# Editing a nanobody against a nucleoside diphosphate kinase-like domain

A glutamate on one helix of the target sits cradled by a nanobody loop, taking hydrogen bonds from its backbone. The target is a nucleoside diphosphate kinase-like domain-containing protein from Bacteria candidate phyla.

Target sequence: MYKERTDLTYSYIKAENGMENAEEILRRLQEAGFKIIGQKLFRYTETTAKDLYGEHEGKHFYERLMTFTCSADVIALVLQKDNAVEAWRDFIGDTKKPAEGTIRYLFQIPNDGEKNVVHGTDKPERVREEALTPFPELAYLWE

Starting nanobody: QVQLVESGGGLVQPGRSLRLSCAASGYTFRFNYRAWYRQAPGKQRELVASIYSRGLMLYADSVKGRFTISRDNGKNTVYLQMNSLKPEDTAVYYCNVKGGGYWGQGTQVTVSS

Folding the sequences together gives this model.
Amino acid sequence: MYKERTDLTYSYIKAENGMENAEEILRRLQEAGFKIIGQKLFRYTETTAKDLYGEHEGKHFYERLMTFTCSADVIALVLQKDNAVEAWRDFIGDTKKPAEGTIRYLFQIPNDGEKNVVHGTDKPERVREEALTPFPELAYLWE
Amino acid sequence: QVQLVESGGGLVQPGRSLRLSCAASGYTFRFNYRAWYRQAPGKQRELVASIYSRGLMLYADSVKGRFTISRDNGKNTVYLQMNSLKPEDTAVYYCNVKGGGYWGQGTQVTVSS
């Protein structure tokens, strides 16, 4: 049985535009009050990418998403803030029409699909599962 | 159009040093991120070191303390100083910008007695 938390979220900074701008993304998220609990260079494999994105199997973009996710090292992050999942998704912005000042507004190339700079866990109940792939050492946070 | 040219690879004995260079041309002067990856036979490319325009540097655990990444923005060049080389450092080393977006052709580093 796992401890429920609302103050953590999982993210990773994606290849290409994400990694290109990681220094600025890391600076901005901390200025916005997110505390970095975990940060590591990580490489998704086909297996671990399926664990993250397998619900999209069969959709027209799935193969591109999987190829891109596994294409290069990324920076995996566990972040802390009140209502972290919602706060992070607001901070990074919508993929299609990111609000001014969000990470995607600043760094996303419009209409670039899966290359939307950063990942944010979409529901609080999925945070632990997503985080423990790159951060098995952080399992204690949900005990 | 982005072109990345690596140089400085070679055959060296364990314990020795090499310095790799990557000269960039074309649109690369706008990239904040410069990195070195390596690929050993039968393995996937792995990140070795990266450096950002304001000085953030990230290293793979396997090279920390032995390798140093640096950049010279005036020459649009990134360097990898590789000290205390080990046989397991044998690989093709690739320059990379834009976090996996653009790659050089690679330079071979072989560490063997």

Numbering is sequential along each chain and follows no antibody scheme. The cradled glutamate is target Glu23, and the loop is the binder's CDR2. CDR1 meets target Met19 and Glu20, CDR3 reaches target Glu16, and the framework lies against target Leu41, Arg43 and Asp73.

Every structure here, and every gain, loss or lack of change in binding, is a computational estimate rather than a measurement. Each step edits the working design, meaning the best nanobody so far.

## Step 1

Is predicted binding lower or higher after changing arginine 54 to isoleucine and glycine 101 to asparagine?

Much lower. Binder Arg54 rests against target Glu23 and bonds to it through the backbone, while binder Gly101 only grazes target Glu16. Removing the positive charge near target Arg27 might seem helpful, but the variant has no reliable modelled placement, and neither edit can be blamed individually.

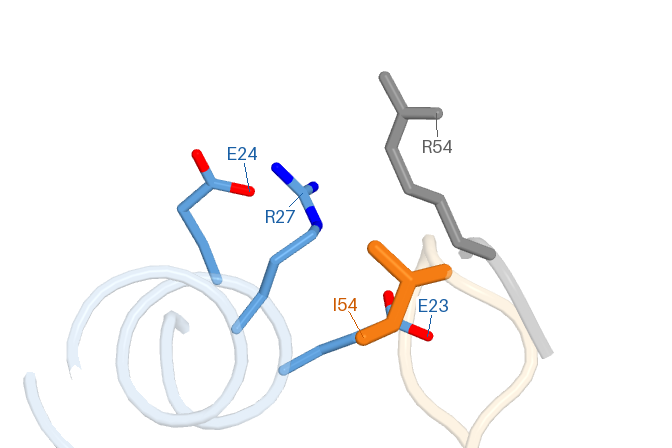
Arginine 54 to isoleucine, laid onto the earlier pose, with the old side chain gray, the new one orange and target Glu23, Glu24 and Arg27 blue. Only one of the repeated predictions is pictured each time, with dashes for its possible hydrogen bonds; the description keeps to bonds found in a majority of the models.

## Step 2

If glycine 99 were changed to proline, would the nanobody lose grip?

Yes, its modelled grip would loosen greatly. In CDR3, Gly99 shares a backbone-to-backbone hydrogen bond with target Glu16. Proline lacks an amide hydrogen and restricts the backbone, either of which could explain why no convincing complex emerges.

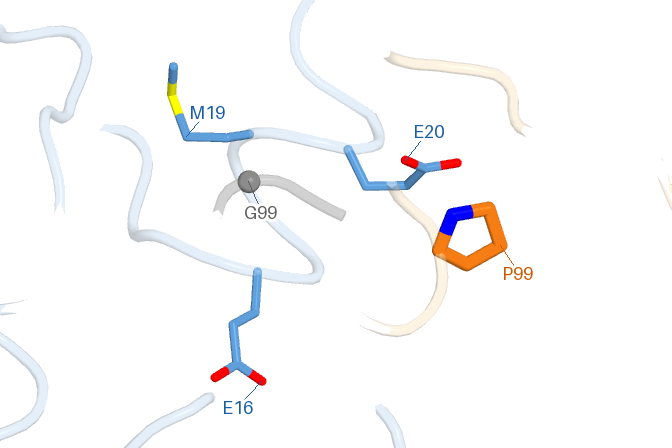
Glycine 99 to proline, overlaid on the earlier pose near target Glu16, Met19 and Glu20.

## Step 3

Is a variant with asparagine 32 to histidine, tyrosine 33 to valine, serine 53 to histidine and tyrosine 59 to leucine a poorer binder?

Yes, it is predicted to be far poorer. Binder Asn32 and Tyr33 make backbone hydrogen bonds to target Glu20, whereas Ser53 and Tyr59 scarcely reach the target. That casts suspicion on CDR1, though the variant's uncertain placement cannot confirm it.

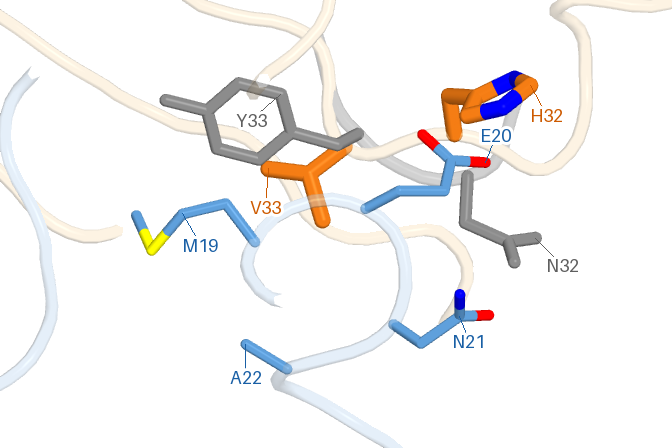
Asparagine 32 to histidine and tyrosine 33 to valine, overlaid on the earlier pose near target Met19 and Glu20.

## Step 4

Does tyrosine 33 to valine alone cost any binding?

Yes, much of the predicted binding is lost, along with any dependable pose. Binder Tyr33 lies against target Met19 and Glu20. Valine is short and branches near the backbone, so it probably cannot cover the same surface as an aromatic ring.

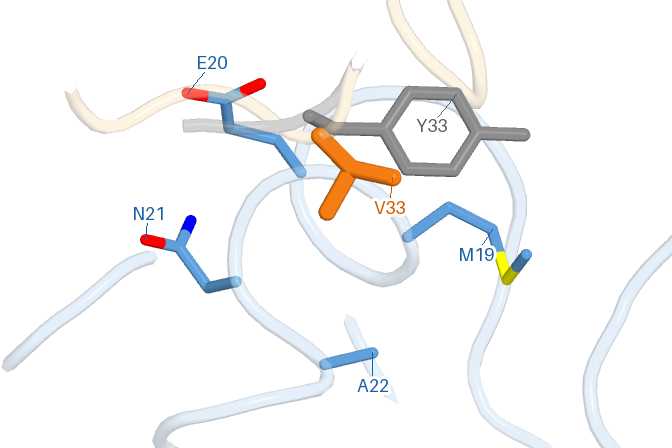
Tyrosine 33 to valine, overlaid on the earlier pose near target Met19 and Glu20.

## Step 5

Is computed binding lower or higher after asparagine 32 to histidine alone?

Far lower, with no trustworthy placement. Binder Asn32 bonds to target Glu20 through its backbone, which histidine could do in principle, so the bulkier ring may fit poorly or reshape the loop. Either CDR1 edit from step 3 is therefore damaging by itself.

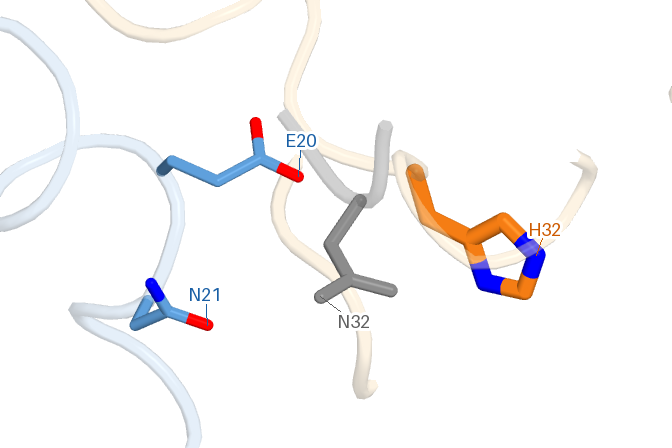
Asparagine 32 to histidine, overlaid on the earlier pose near target Glu20 and Asn21.

## Step 6

Would changing tyrosine 52 to asparagine loosen the nanobody's grip?

Yes, its predicted grip would weaken sharply. In CDR2, Tyr52 covers target Met19, Ala22 and Glu23 and hydrogen-bonds to the Met19 backbone. The variant's contacts are uncertain, but a small polar amide probably leaves this partly nonpolar patch uncovered.

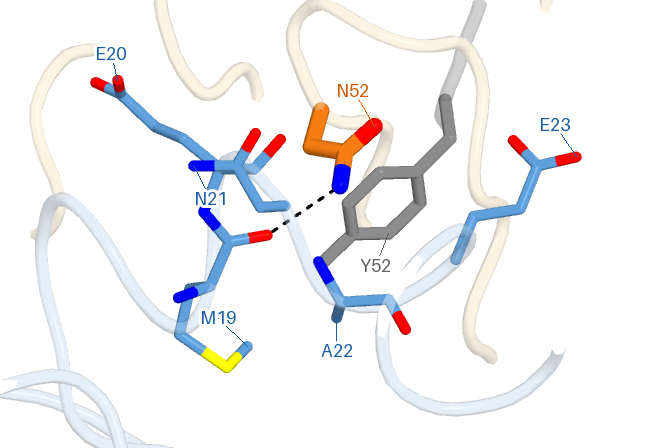
Tyrosine 52 to asparagine beside target Met19, Ala22 and Glu23.

## Step 7

Do asparagine 32 to threonine, tyrosine 33 to histidine, tyrosine 52 to arginine and glycine 100 to aspartate make a poorer binder?

Yes, a much poorer one by prediction, with no settled pose. Both tyrosines touching target Met19 are replaced, and a negative charge arrives near target Glu16. Any of the edits could contribute, and the starting nanobody remains the working design.

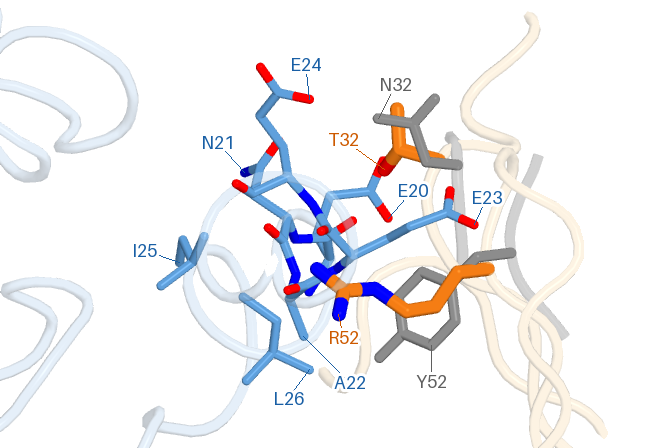
Tyrosine 52 to arginine and asparagine 32 to threonine, overlaid on the earlier pose along target Glu20 through Leu26.

## Step 8

Do methionine 57 to isoleucine and glycine 99 to alanine cost any binding?

No, they bring a large predicted gain, and both enter the working design. Binder Ala99 leans against target Glu16 in place of glycine's backbone bond, while position 57 has no steady target contact before or after.

Binder Asn32 gains a hydrogen bond to target Asn21 but loses its backbone bond to Glu20. Binder Phe31 and Tyr33 ease away from target Glu20 and Met19, respectively. Alanine's methyl group may improve the fit, but the credit cannot be divided between the edits.

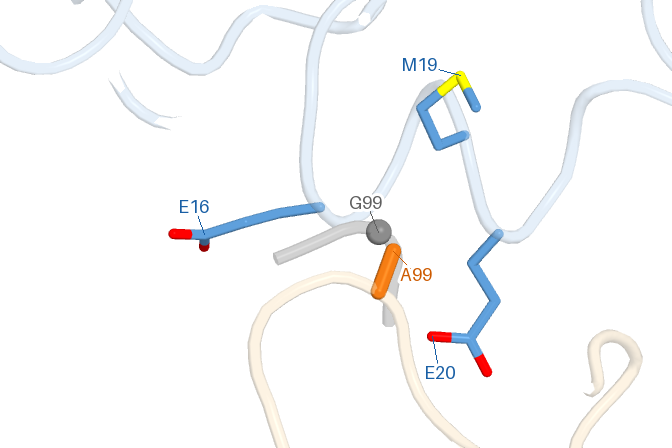
Glycine 99 to alanine beside target Glu16, Met19 and Glu20.

## Step 9

Is predicted binding lower or higher after serine 53 to lysine?

Higher, and the edit is kept. Like serine, binder Lys53 only brushes target Glu23. Elsewhere, binder Asn32 gains hydrogen bonds with target Glu20, and binder Tyr33 settles back against target Met19. A positive charge may suit this acidic stretch, although no salt bridge appears.

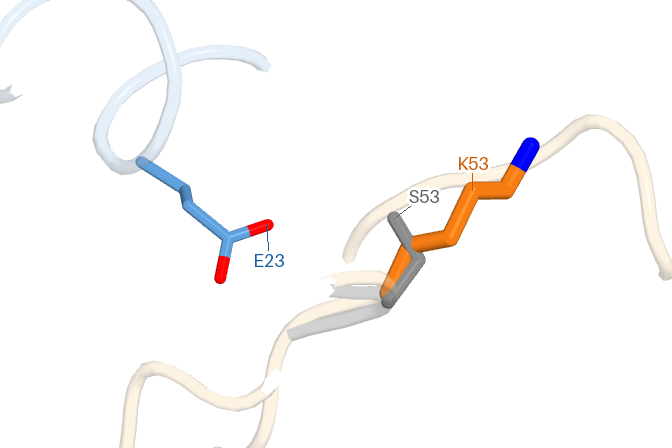
Serine 53 to lysine beside target Glu23.

## Step 10

With tyrosine 33 to asparagine, tyrosine 52 to asparagine, arginine 54 to tyrosine and leucine 58 to tyrosine, would the nanobody lose grip?

Yes, the expected loss is large, and no reliable pose is found. The rings over target Met19 disappear, and binder Leu58, which nestles against target Leu41 and Ile75, gives way to something bulkier. Asparagine at position 52 was already harmful alone and may be enough to explain this.

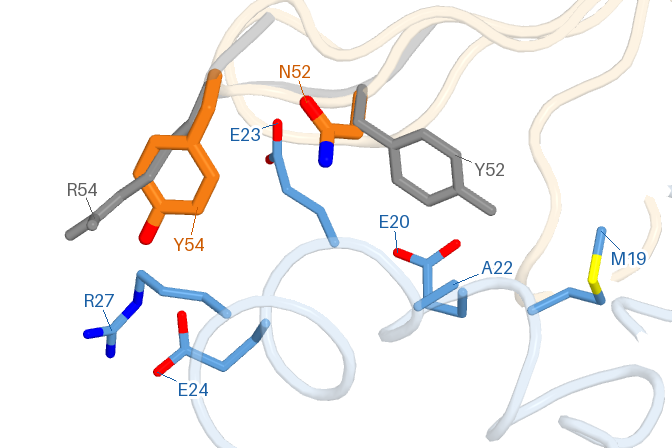
Tyrosine 52 to asparagine and arginine 54 to tyrosine, overlaid on the earlier pose near target Met19, Glu23 and Arg27.

## Step 11

Is the tyrosine 52 to phenylalanine variant a poorer binder than the working design?

Yes, far poorer in the prediction. The ring still covers target Met19, Ala22 and Glu23, but the bond to the Met19 backbone goes with the hydroxyl. Other contacts shift: binder Asn32 releases target Asn21, binder Lys98 replaces Ala99 against target Glu16, and binder Tyr33 and Tyr37 gain hydrogen bonds. With these particular neighbors, the hydroxyl may help seat the nanobody.

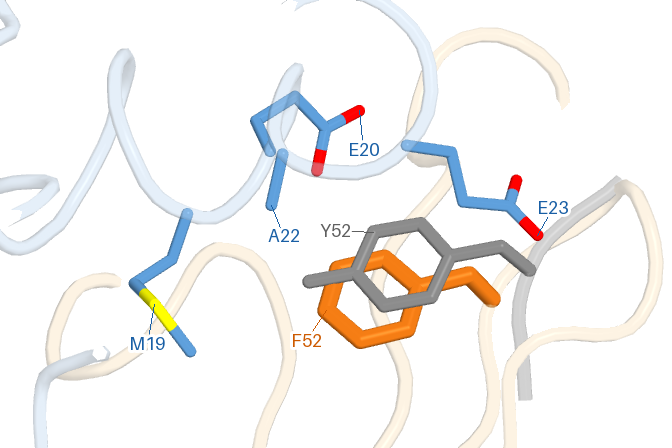
Tyrosine 52 to phenylalanine beside target Met19, Ala22 and Glu23.

## Step 12

Does alanine 99 to proline cost any binding?

Yes, computed binding falls steeply and the placement becomes uncertain. In the current working design, Ala99 touches target Glu16, Met19 and Glu20, and its backbone bonds to Glu20. As in step 2, proline's rigidity or missing amide hydrogen is the likely obstacle.

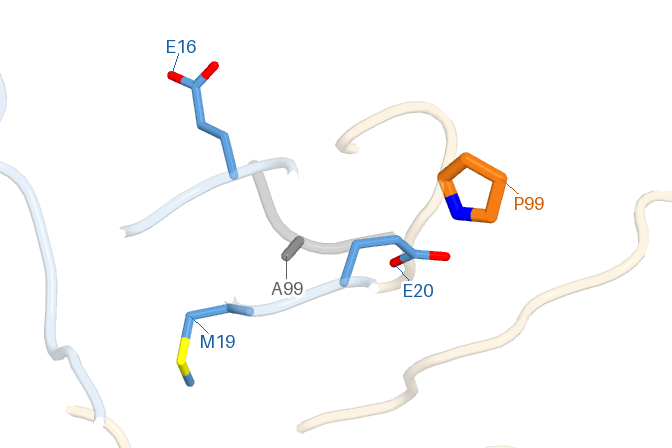
Alanine 99 to proline, overlaid on the earlier pose near target Glu16, Met19 and Glu20.

## Step 13

Is modelled binding lower or higher after leucine 56 to isoleucine?

Much lower. Binder Ile56 still touches target Glu23 but loses leucine's backbone hydrogen bond to it. Binder Tyr52 also slips off target Ala22, amid other gains and losses. Branching next to the backbone may distort the loop that cradles the glutamate.

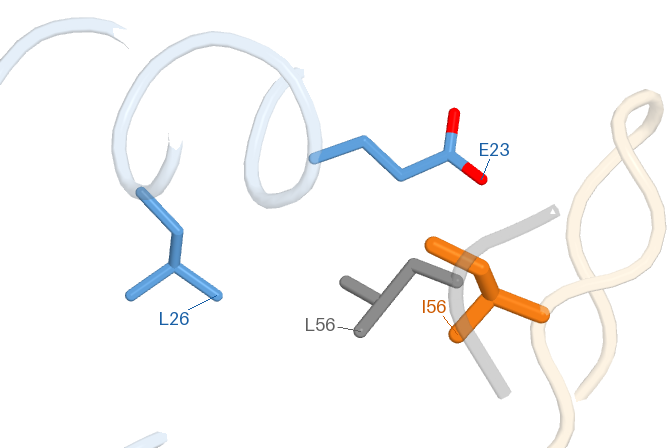
Leucine 56 to isoleucine beside target Glu23 and Leu26.

## Step 14

Would asparagine 32 to lysine, arginine 54 to histidine, glycine 55 to asparagine and leucine 56 to arginine loosen the grip?

Yes, the predicted grip would slacken greatly, leaving no dependable pose. The edits replace the CDR2 residues whose backbone holds target Glu23, plus the asparagine bonded to target Glu20 and Asn21. Backbone bonds depend on loop shape, which losing glycine could upset, but no single cause is isolated.

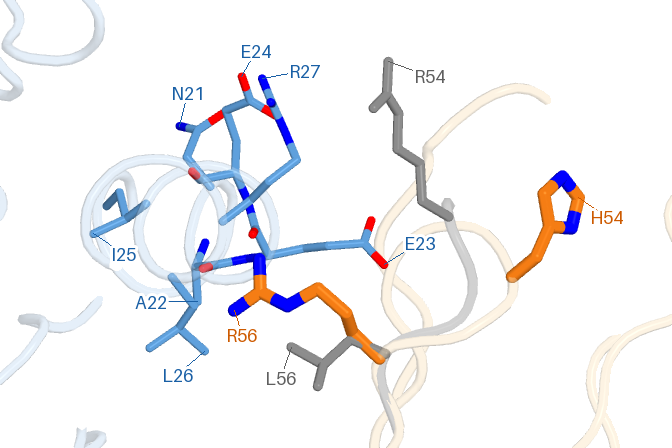
Leucine 56 to arginine and arginine 54 to histidine, overlaid on the earlier pose near target Glu23, Leu26 and Arg27.

## Step 15

Do tyrosine 52 to phenylalanine, leucine 56 to histidine, leucine 58 to alanine and glycine 100 to leucine make a poorer binder?

Yes, it is predicted to be far poorer and cannot be placed reliably. Besides losing the hydroxyl at position 52, the binder gains a polar ring beside target Glu23 and bulk near target Glu16. Alanine is also probably too short to reach target Leu41 and Ile75. The working design remains that of step 9.

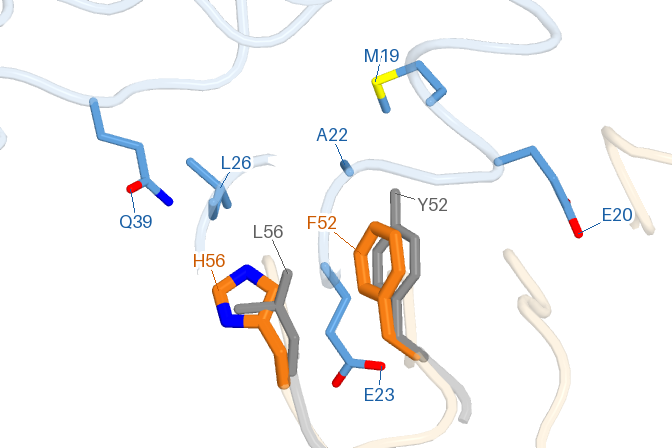
Tyrosine 52 to phenylalanine and leucine 56 to histidine, overlaid on the earlier pose near target Met19, Glu23 and Leu26.

## Step 16

Do phenylalanine 31 to tyrosine, tyrosine 33 to phenylalanine, tyrosine 52 to phenylalanine and leucine 56 to methionine cost any binding?

No, predicted binding improves, and all four are kept. Binder position 31 still only skims target Glu20. Binder Phe33 and Phe52 preserve the ring packing, though the bond to the target Met19 backbone is lost.

Binder Met56 keeps the backbone bond to target Glu23 and extends to target Ala22 and Leu26. Its flexible, unbranched chain may offset the missing hydroxyl that was so costly in step 11, but this edit is never tried alone.

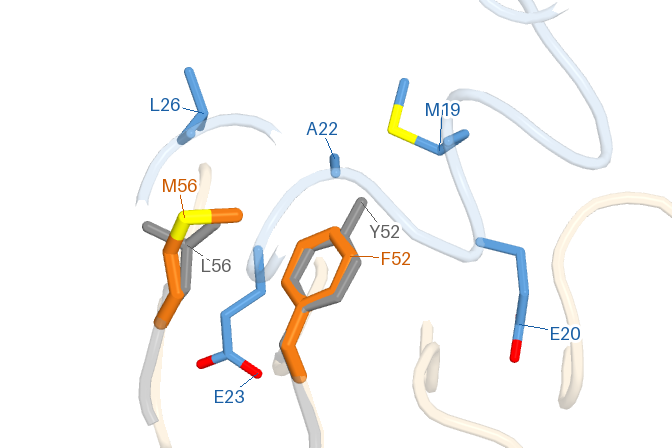
Tyrosine 52 to phenylalanine and leucine 56 to methionine beside target Met19, Ala22, Glu23 and Leu26.

## What does this target want from a binder?

The best design combines steps 8, 9 and 16. It has a confidently modelled interface and is predicted to bind far better than the start.

Final nanobody: QVQLVESGGGLVQPGRSLRLSCAASGYTFRYNFRAWYRQAPGKQRELVASIFKRGMILYADSVKGRFTISRDNGKNTVYLQMNSLKPEDTAVYYCNVKAGGYWGQGTQVTVSS

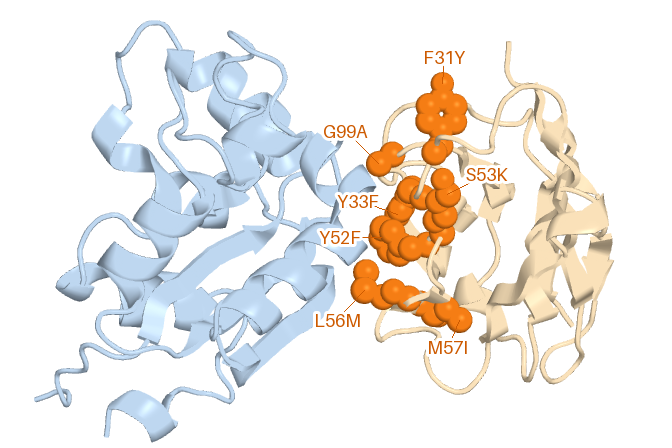
The whole final complex, with the target pale blue, the binder pale orange and side chains that differ from the start as orange spheres.

The predictions favor holding the target's glutamates with the binder's backbone: Arg54, Gly55 and Met56 around target Glu23, and Asn32 and Ala99 at target Glu20. They favor aromatic rings at binder positions 33 and 52 over target Met19, a nonpolar chain without early branching at 56, a small residue at 99 and lysine over serine at 53. Binder Leu47 and Leu58 cover target Leu41, and binder Gln44 and Arg45 hold target Arg43, though none of these is tested individually.

They disfavor proline at binder position 99, histidine at 32, valine at 33, asparagine at 52 and isoleucine at 56. Phenylalanine at 52 is best avoided as a lone edit, since it is favored only in the company of Tyr31, Phe33 and Met56.